# A nanobody against a Bacillus helix-turn-helix protein

The surface in question spans helices, strands and a loop of a Bacillus helix-turn-helix domain-containing protein. It mixes lysines and arginines with hydrophobic, polar and a few acidic side chains.

Target: MSKRDEASLLQWISTIKRDHTIFIPTIHEECGLQTIGTPLDLYEYTKVDGFKPDYIHLYMVISKMYNEKYGCSVGKLDEIADKSGKSLRSIQRDIIVLEKVGLIHYTKSVDNKNYYICITPKSADQVRTMKDILI

Starting nanobody: DVQLVESGGGLVQPGGSLRLSCAASGDLLEYYILGWYRQAPGKQRELVATITLLGTTRYADSVKGRFTISRDNAKNTVYLQMNSLRPEDTAVYYCNADPLSDSADDPEYWGQGTLVTVSS

Computed backbone of the complex, before any changes:
Amino acid sequence: MSKRDEASLLQWISTIKRDHTIFIPTIHEECGLQTIGTPLDLYEYTKVDGFKPDYIHLYMVISKMYNEKYGCSVGKLDEIADKSGKSLRSIQRDIIVLEKVGLIHYTKSVDNKNYYICITPKSADQVRTMKDILI
Amino acid sequence: DVQLVESGGGLVQPGGSLRLSCAASGDLLEYYILGWYRQAPGKQRELVATITLLGTTRYADSVKGRFTISRDNAKNTVYLQMNSLRPEDTAVYYCNADPLSDSADDPEYWGQGTLVTVSS
Repeated sequence: MSKRDEASLLQWISTIKRDHTIFIPTIHEECGLQTIGTPLDLYEYTKVDGFKPDYIHLYMVISKMYNEKYGCSVGKLDEIADKSGKSLRSIQRDIIVLEKVGLIHYTKSVDNKNYYICITPKSADQVRTMKDILI
Repeated sequence: DVQLVESGGGLVQPGGSLRLSCAASGDLLEYYILGWYRQAPGKQRELVATITLLGTTRYADSVKGRFTISRDNAKNTVYLQMNSLRPEDTAVYYCNADPLSDSADDPEYWGQGTLVTVSS
């Protein structure tokens, strides 16, 4: 990726971070187990008609792909599908749902990698205003 | 398969405006990031702007603030509004449909291009 292309991508990332609070997961180690905290408000999204619990899993898979060089999640779609245990076509569809409810923004760069920014979940009150956004 | 047909290119004076259109047709268009690229003679093709299904945009630094990408999902049409045009914007402009997947089963699609010439 050229310096001009990287600058364009970093500008996009900066724009999204200016307008939104992003979620960056922290891995904790307790009793020989690695754990990762899931934002509790993420579970309120199951009250949106058509929102499936496996979209929460997908959000967490994407969030764990965070790359400090870019300040966002980076990866190919097949990697996400593999980590999620779902087909490539299913993951493509699920990513659109996550964008529709405002949980991610994404772009693709000239290096053919997908770039994702995971947005901090809205409050339960705000999620209730989105009940029909998927139907 | 996806088909892309550009229109709206032409000759314009510096400081002028043009609006490019790209009519997209085909299956599974929702899985594609749509965009505009350009290629000037003797130069490599470069990104101009991209837009997701839900309207998230990204621009090349050289056009930000002057160009606006938009899409009409009901018409499956992507637009590039080009304002404050400069001679260095002279190029063939290509519409692009870029899949989220790099699978050989999900190819990238290109239009045939529309020429924009910015000259007095």

Every structure and outcome here is computed, and none is measured. Numbering is sequential along each chain, not by antibody convention. Substitutions are always in the binder, each made on the best design so far, the incumbent.

## 1. Y31I, R58Y, D102R

The starting design has no reliable placement on the target, so its contacts are unknown. Under evaluation are Y31I, R58Y and D102R, one per CDR, and the result is a looser predicted binder, also unplaced.

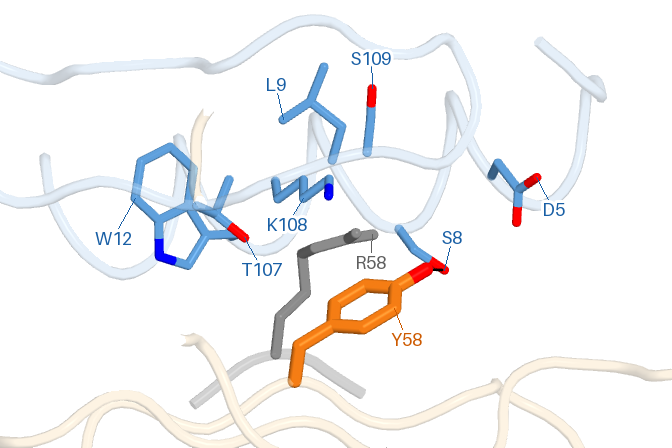
R58Y near target Trp12 and Thr107, with the old side chain gray, the new one orange and target residues blue. Only one of the repeated predictions is pictured each time, with dashes for its possible hydrogen bonds; only those that persist from model to model count as bonds in the text.

## 2. R58K, S101F, D102S

Flagging R58K in CDR2 with S101F and D102S in CDR3: predicted to be looser than the incumbent. No dependable binding mode emerges to explain why.

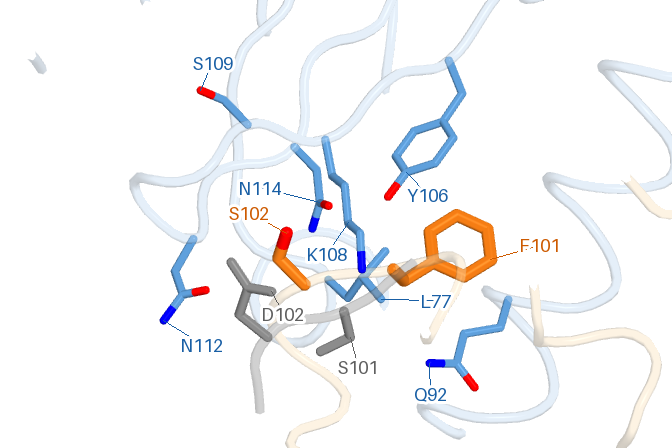
S101F and D102S near target Leu77 and Asn112, with the old binder overlaid on the new pose.

## 3. Y31M, T52K, R58S

Y31M removes a CDR1 ring, while T52K and R58S relocate a positive charge within CDR2. Benchmarked against the incumbent, this design ranks lower for predicted binding. Its position remains uncertain.

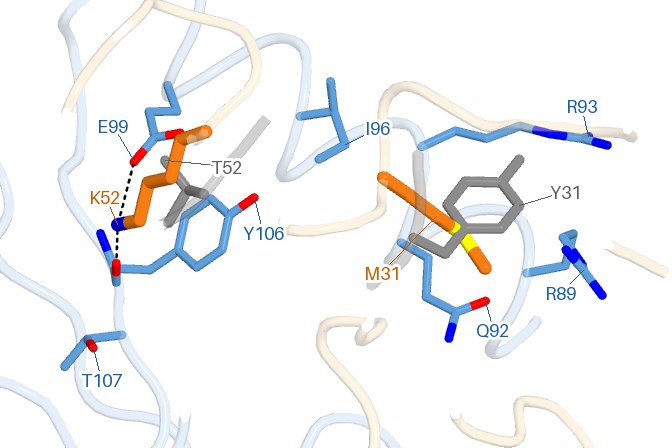
Y31M and T52K near target Ile96 and Glu99.

## 4. T56L, P99D, L100I

Entry for T56L in CDR2 with P99D and L100I in CDR3. Predicted verdict: impaired binder. There are no trustworthy contacts to interpret.

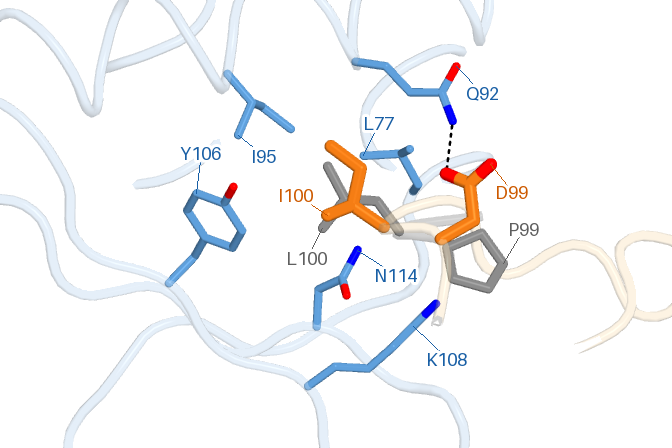
L100I and P99D near target Tyr106 and Lys108.

## 5. I33L, T52V, L100F

With I33L, T52V and L100F, one hydrophobic replacement per CDR, the modelled complex seems more loosely bound. Its geometry is again unresolved.

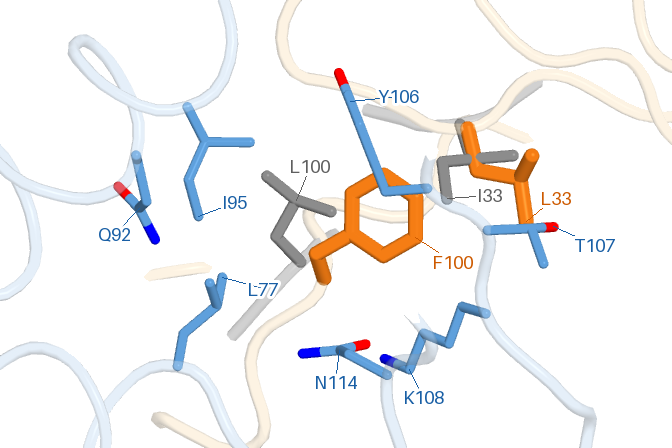
L100F and I33L near target Tyr106 and Thr107.

## 6. D98Y, S101Q, D102Q

Here D98Y, S101Q and D102Q are evaluated, removing two negative charges from CDR3, and the result is a looser predicted binder. It too cannot be placed reliably.

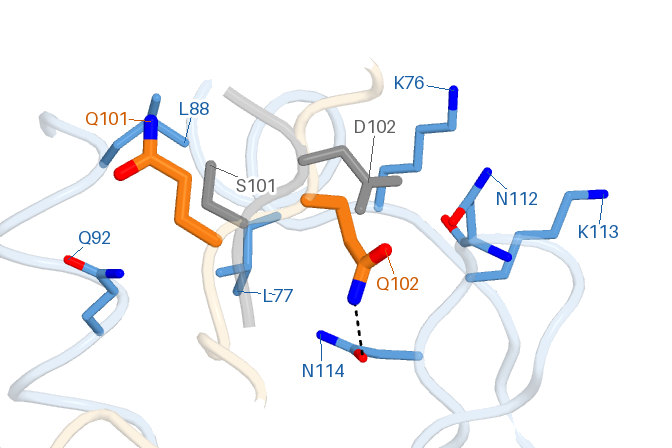
S101Q and D102Q near target Lys76 and Leu77.

## 7. L54I

Binder Leu54, in CDR2, has no established partners. Flagging L54I: predicted to be far tighter, it replaces the starting design as incumbent.

The nanobody now has a credible placement, with Ile54 against Glu99 and Lys100 on a target helix. Branching nearer the backbone may fit their hydrocarbon stems better.

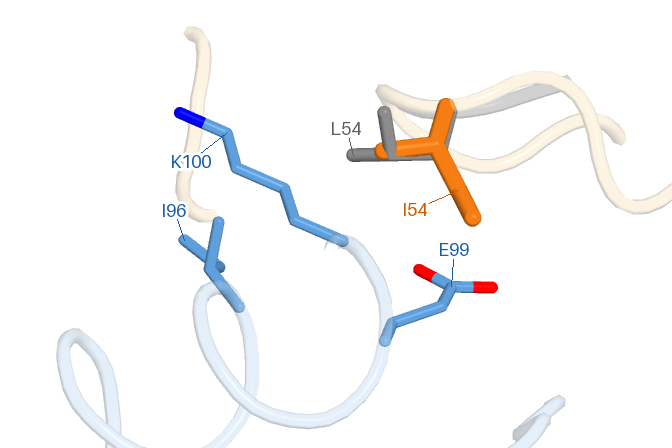
L54I beside target Ile96, Glu99 and Lys100.

## 8. L28G, L53Y, D102N

Binder Leu28 grazes target Arg89, Leu53 brushes target Ile96 and Lys100, and Asp102 forms a salt bridge with target Lys108. Against the incumbent, the L28G, L53Y, D102N design ranks far higher for predicted binding and is carried forward.

Asn102 rests on target Lys76 and hydrogen-bonds to target Asn112, Asn114 and the Leu77 backbone. Gly28 and Tyr53 make little or no contact. CDR2 gains contacts with target Leu9, Trp12 and Ile96, while binder Asp106 loses its bridge to target Arg89. The amide, both donor and acceptor, may help, but its effect is not isolated.

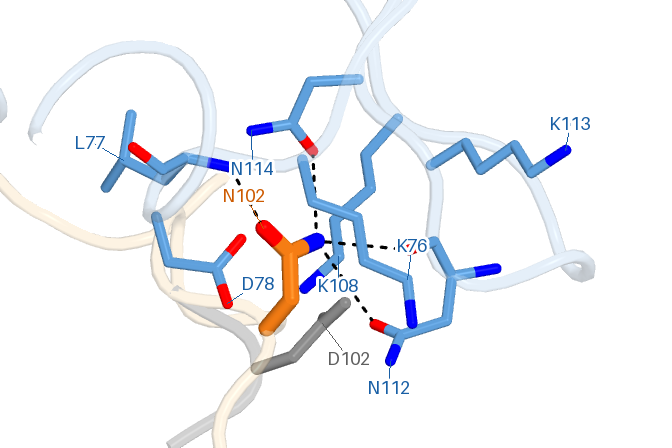
D102N among target Lys76, Asn112 and Asn114.

## 9. I54F, D98G, N102D

Binder Ile54 lies against target Ile96, Glu99 and Lys100, Asp98 pairs with target Lys108, and Asn102 holds the network just described. Entry for I54F, D98G and N102D. Predicted verdict: improved binder, and the new incumbent.

Phe54 covers the same patch and adds a backbone hydrogen bond to target Glu99. Gly98 has no lasting partner, and the restored Asp102 pairs with target Lys76. Among other shifts, binder Ser101 settles on target Leu77 and Leu88. The larger ring or a more flexible CDR3 may outweigh the lost bonds.

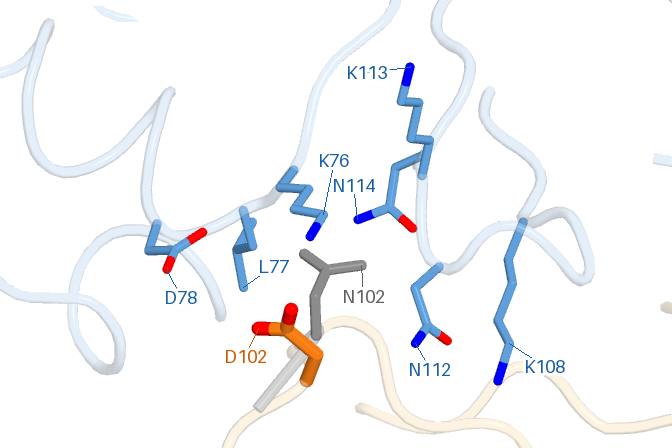
N102D near target Lys76, Leu77 and Asn112.

## 10. I33L

Binder Ile33, in CDR1, sits on the target strand at Tyr106, Thr107 and Lys108. With I33L, the modelled complex seems more loosely bound, so the incumbent stays.

Leu33 loses contact with target Tyr106. Since the two side chains are isomers, shape probably matters here beyond hydrophobicity.

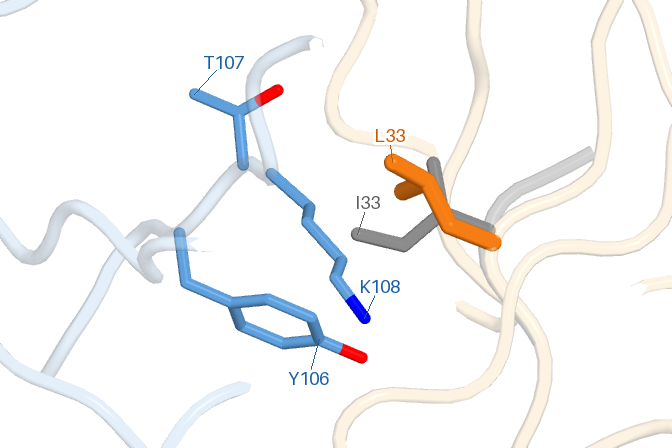
I33L against target Tyr106, Thr107 and Lys108.

## 11. R58N

Binder Arg58 lies along target Trp12 and Thr107, hydrogen-bonding to target Ser8 and the Lys108 backbone. R58N is evaluated alone, and the result is a far looser predicted binder, which is dropped.

Asn58 still meets target Trp12 and bonds to Thr107, but the original hydrogen bonds vanish, as do those from binder Tyr59, Asp61 and Lys64 to target Ser8 and Gln11. Asparagine appears too short to span helix and strand.

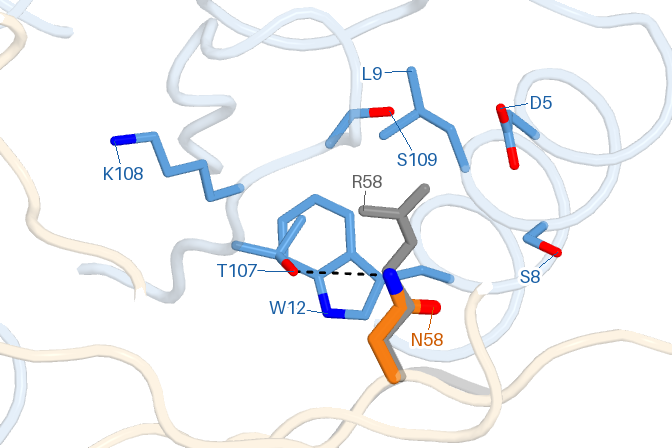
R58N near target Ser8, Trp12 and Thr107.

## 12. T52I, R58N, D102H

Binder Thr52 bonds to target Glu99 and touches Tyr106, Arg58 spans helix and strand, and Asp102 pairs with target Lys76. Flagging T52I, R58N and D102H: predicted to be far looser, and not kept.

Reliable placement is lost. R58N is damaging by itself, so the cost of the other two is unknown.

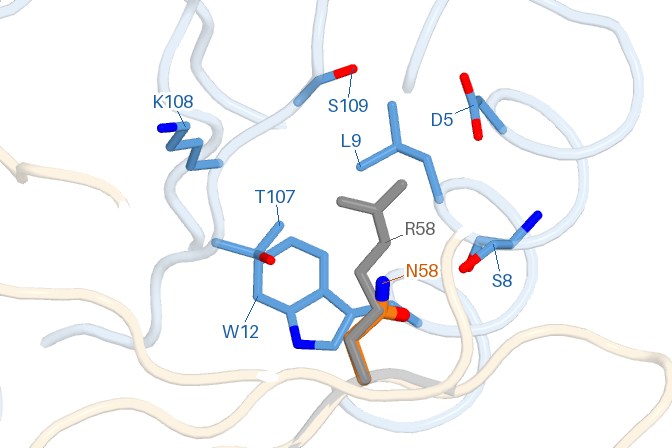
R58N near target Ser8 and Trp12, with the variant overlaid on the earlier design's pose.

## 13. F54Y, G55S, G98Y

Binder Phe54 covers its helical patch, Gly55 skims target Glu99, and Gly98 is unengaged. Benchmarked against the incumbent, the F54Y, G55S, G98Y design ranks about equally for predicted binding and does not displace it.

Tyr54 and Ser55 reproduce the old contacts. Tyr98 reaches target Lys108 and Asn112, but CDR3 loses contacts with target Lys76 and Leu77. Gains and losses may cancel.

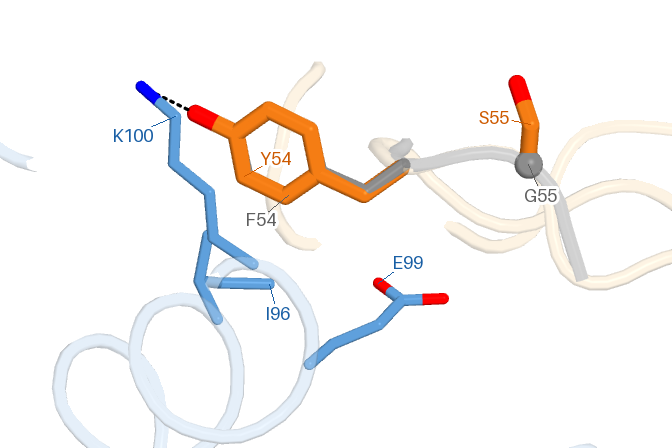
F54Y and G55S beside target Ile96, Glu99 and Lys100.

## 14. Y53F, F54A, A104D

Binder Tyr53 grazes target Glu99 and Tyr106, Phe54 covers the helix, and Ala104 has no regular partner. Entry for Y53F, F54A and A104D. Predicted verdict: impaired binder, set aside.

Phe53 meets target Lys100 and Asp104 stays free, while Ala54 loses target Ile96 and the bond to Glu99. A methyl group is plausibly too small for this patch, though CDR3 contacts also shift.

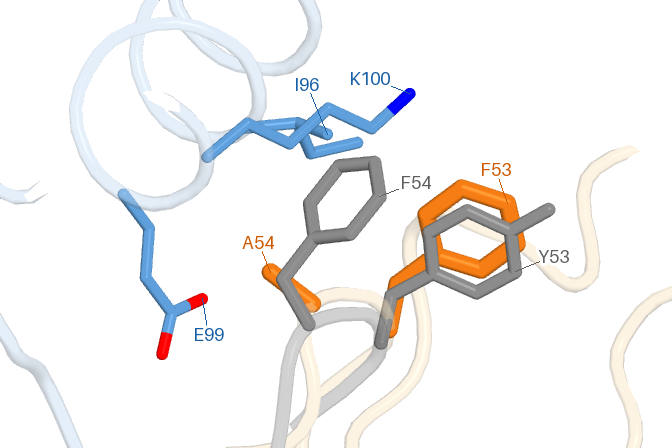
F54A and Y53F beside target Ile96, Glu99 and Lys100.

## 15. Y31R, F54L, D106N

Binder Tyr31 rests on target Gln92, Arg93 and Ile96, Phe54 lies farther along that helix, and Asp106 pairs with target Arg89. With Y31R, F54L and D106N, the modelled complex seems far more loosely bound, and the incumbent stands.

The new contacts cannot be assigned. Adding a positive charge and removing a negative one near target arginines may be unfavorable.

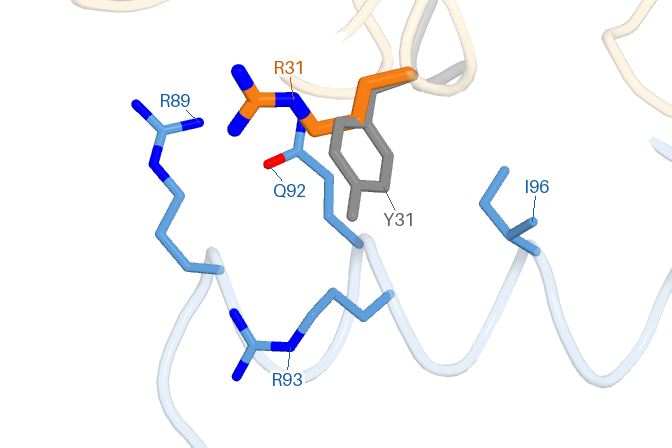
Y31R near target Arg89 and Arg93, with the variant overlaid on the earlier design's pose.

## 16. F54V, L100S, D105F

Binder Phe54 covers the helix, Leu100 touches target Tyr106 and bonds through its backbone to target Asn114, and Asp105 brushes target Arg89. Evaluating F54V, L100S and D105F gives a far looser predicted binder, which is discarded.

Val54 misses target Ile96, Ser100 only skims target Leu77 and Gln92, and Phe105 finds no stable partner. Binder Glu46 and Thr56 also lose contacts, despite gains elsewhere. Reduced hydrophobic bulk at 54 and 100 may contribute.

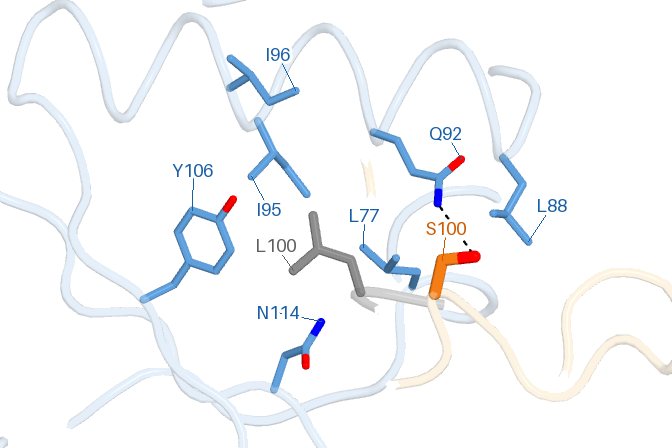
L100S near target Leu77, Gln92 and Tyr106.

## 17. Y59L, L100F, E108N

The backbone of binder Tyr59 bonds to target Ser8, Leu100 engages target Tyr106 and Asn114, and binder Glu108 is free. Flagging Y59L, L100F and E108N: predicted to be far looser, and not retained.

Phe100 contacts target Leu77, Gln92, Ile95 and Tyr106, and binder Asn108 bonds to target Lys108. However, the backbone bonds from 59 and 100 disappear, along with the salt bridge from binder Asp102. The extra packing may come at the expense of loop positioning.

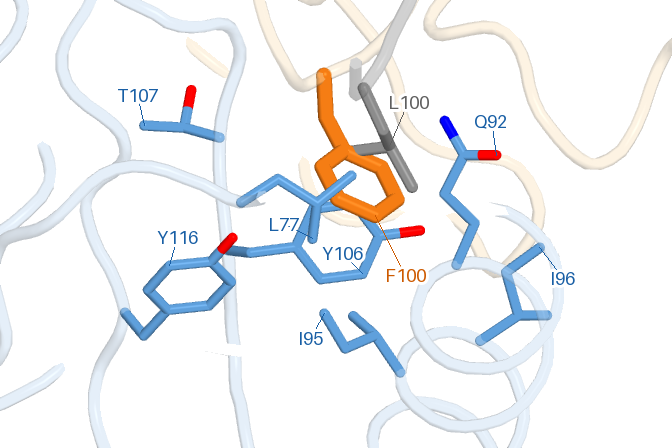
L100F among target Leu77, Ile95 and Tyr106.

## 18. F54L, G98N, S101T

Binder Phe54 covers the helix, Gly98 is unengaged, and Ser101 touches target Leu77 and Leu88. Against the incumbent, the F54L, G98N, S101T design ranks far lower for predicted binding and is dropped.

Leu54 keeps the packing but lacks the backbone bond to target Glu99. Asn98 and Thr101 bond to target Lys108, and Thr101 leaves the leucines for target Gln92. Either the missing ring or the altered CDR3 could be responsible.

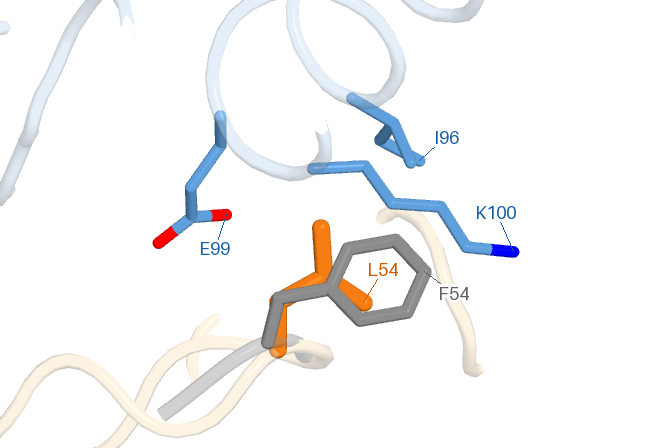
F54L beside target Ile96, Glu99 and Lys100.

## What the predictions favor

Design 9 is the overall best, predicted to bind far better than the start. It carries L28G, L53Y, L54F and D98G.

Final nanobody: DVQLVESGGGLVQPGGSLRLSCAASGDGLEYYILGWYRQAPGKQRELVATITYFGTTRYADSVKGRFTISRDNAKNTVYLQMNSLRPEDTAVYYCNAGPLSDSADDPEYWGQGTLVTVSS

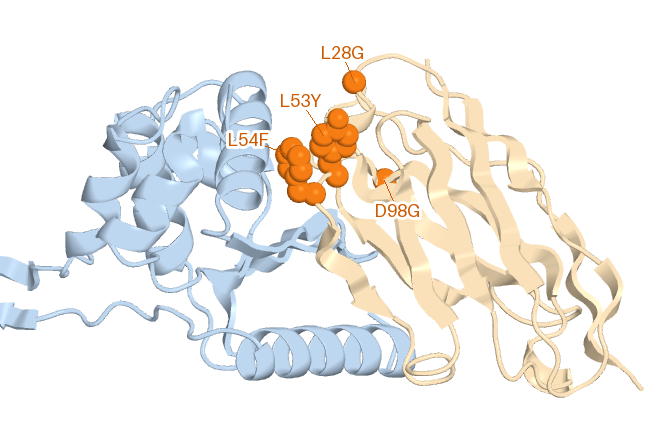
The final complex, with the target pale blue, the binder pale orange and side chains that differ from the start as orange spheres.

The predictions favor a substantial hydrophobic side chain at binder position 54, over target Ile96, Glu99 and Lys100. Isoleucine beats leucine directly, while phenylalanine and tyrosine fare well in combinations. Single substitutions also support binder Ile33 on the strand and the long Arg58 reaching across target Trp12.

Less certainly, combined substitutions favor keeping binder Tyr31 on the helix, Leu100 against target Tyr106 and a small Ser101, with acidic Asp102 and Asp106 facing target Lys76 and Arg89. Asparagine is also accommodated at 102. Binder Thr52, Thr56 and framework residues Glu46, Asp61 and Lys64 supply further modelled polar contacts.

The predictions argue against leucine at 33 and asparagine at 58 and, more tentatively, against small side chains at 54 or 100, a ring at 100, and positive charge facing the target's arginines.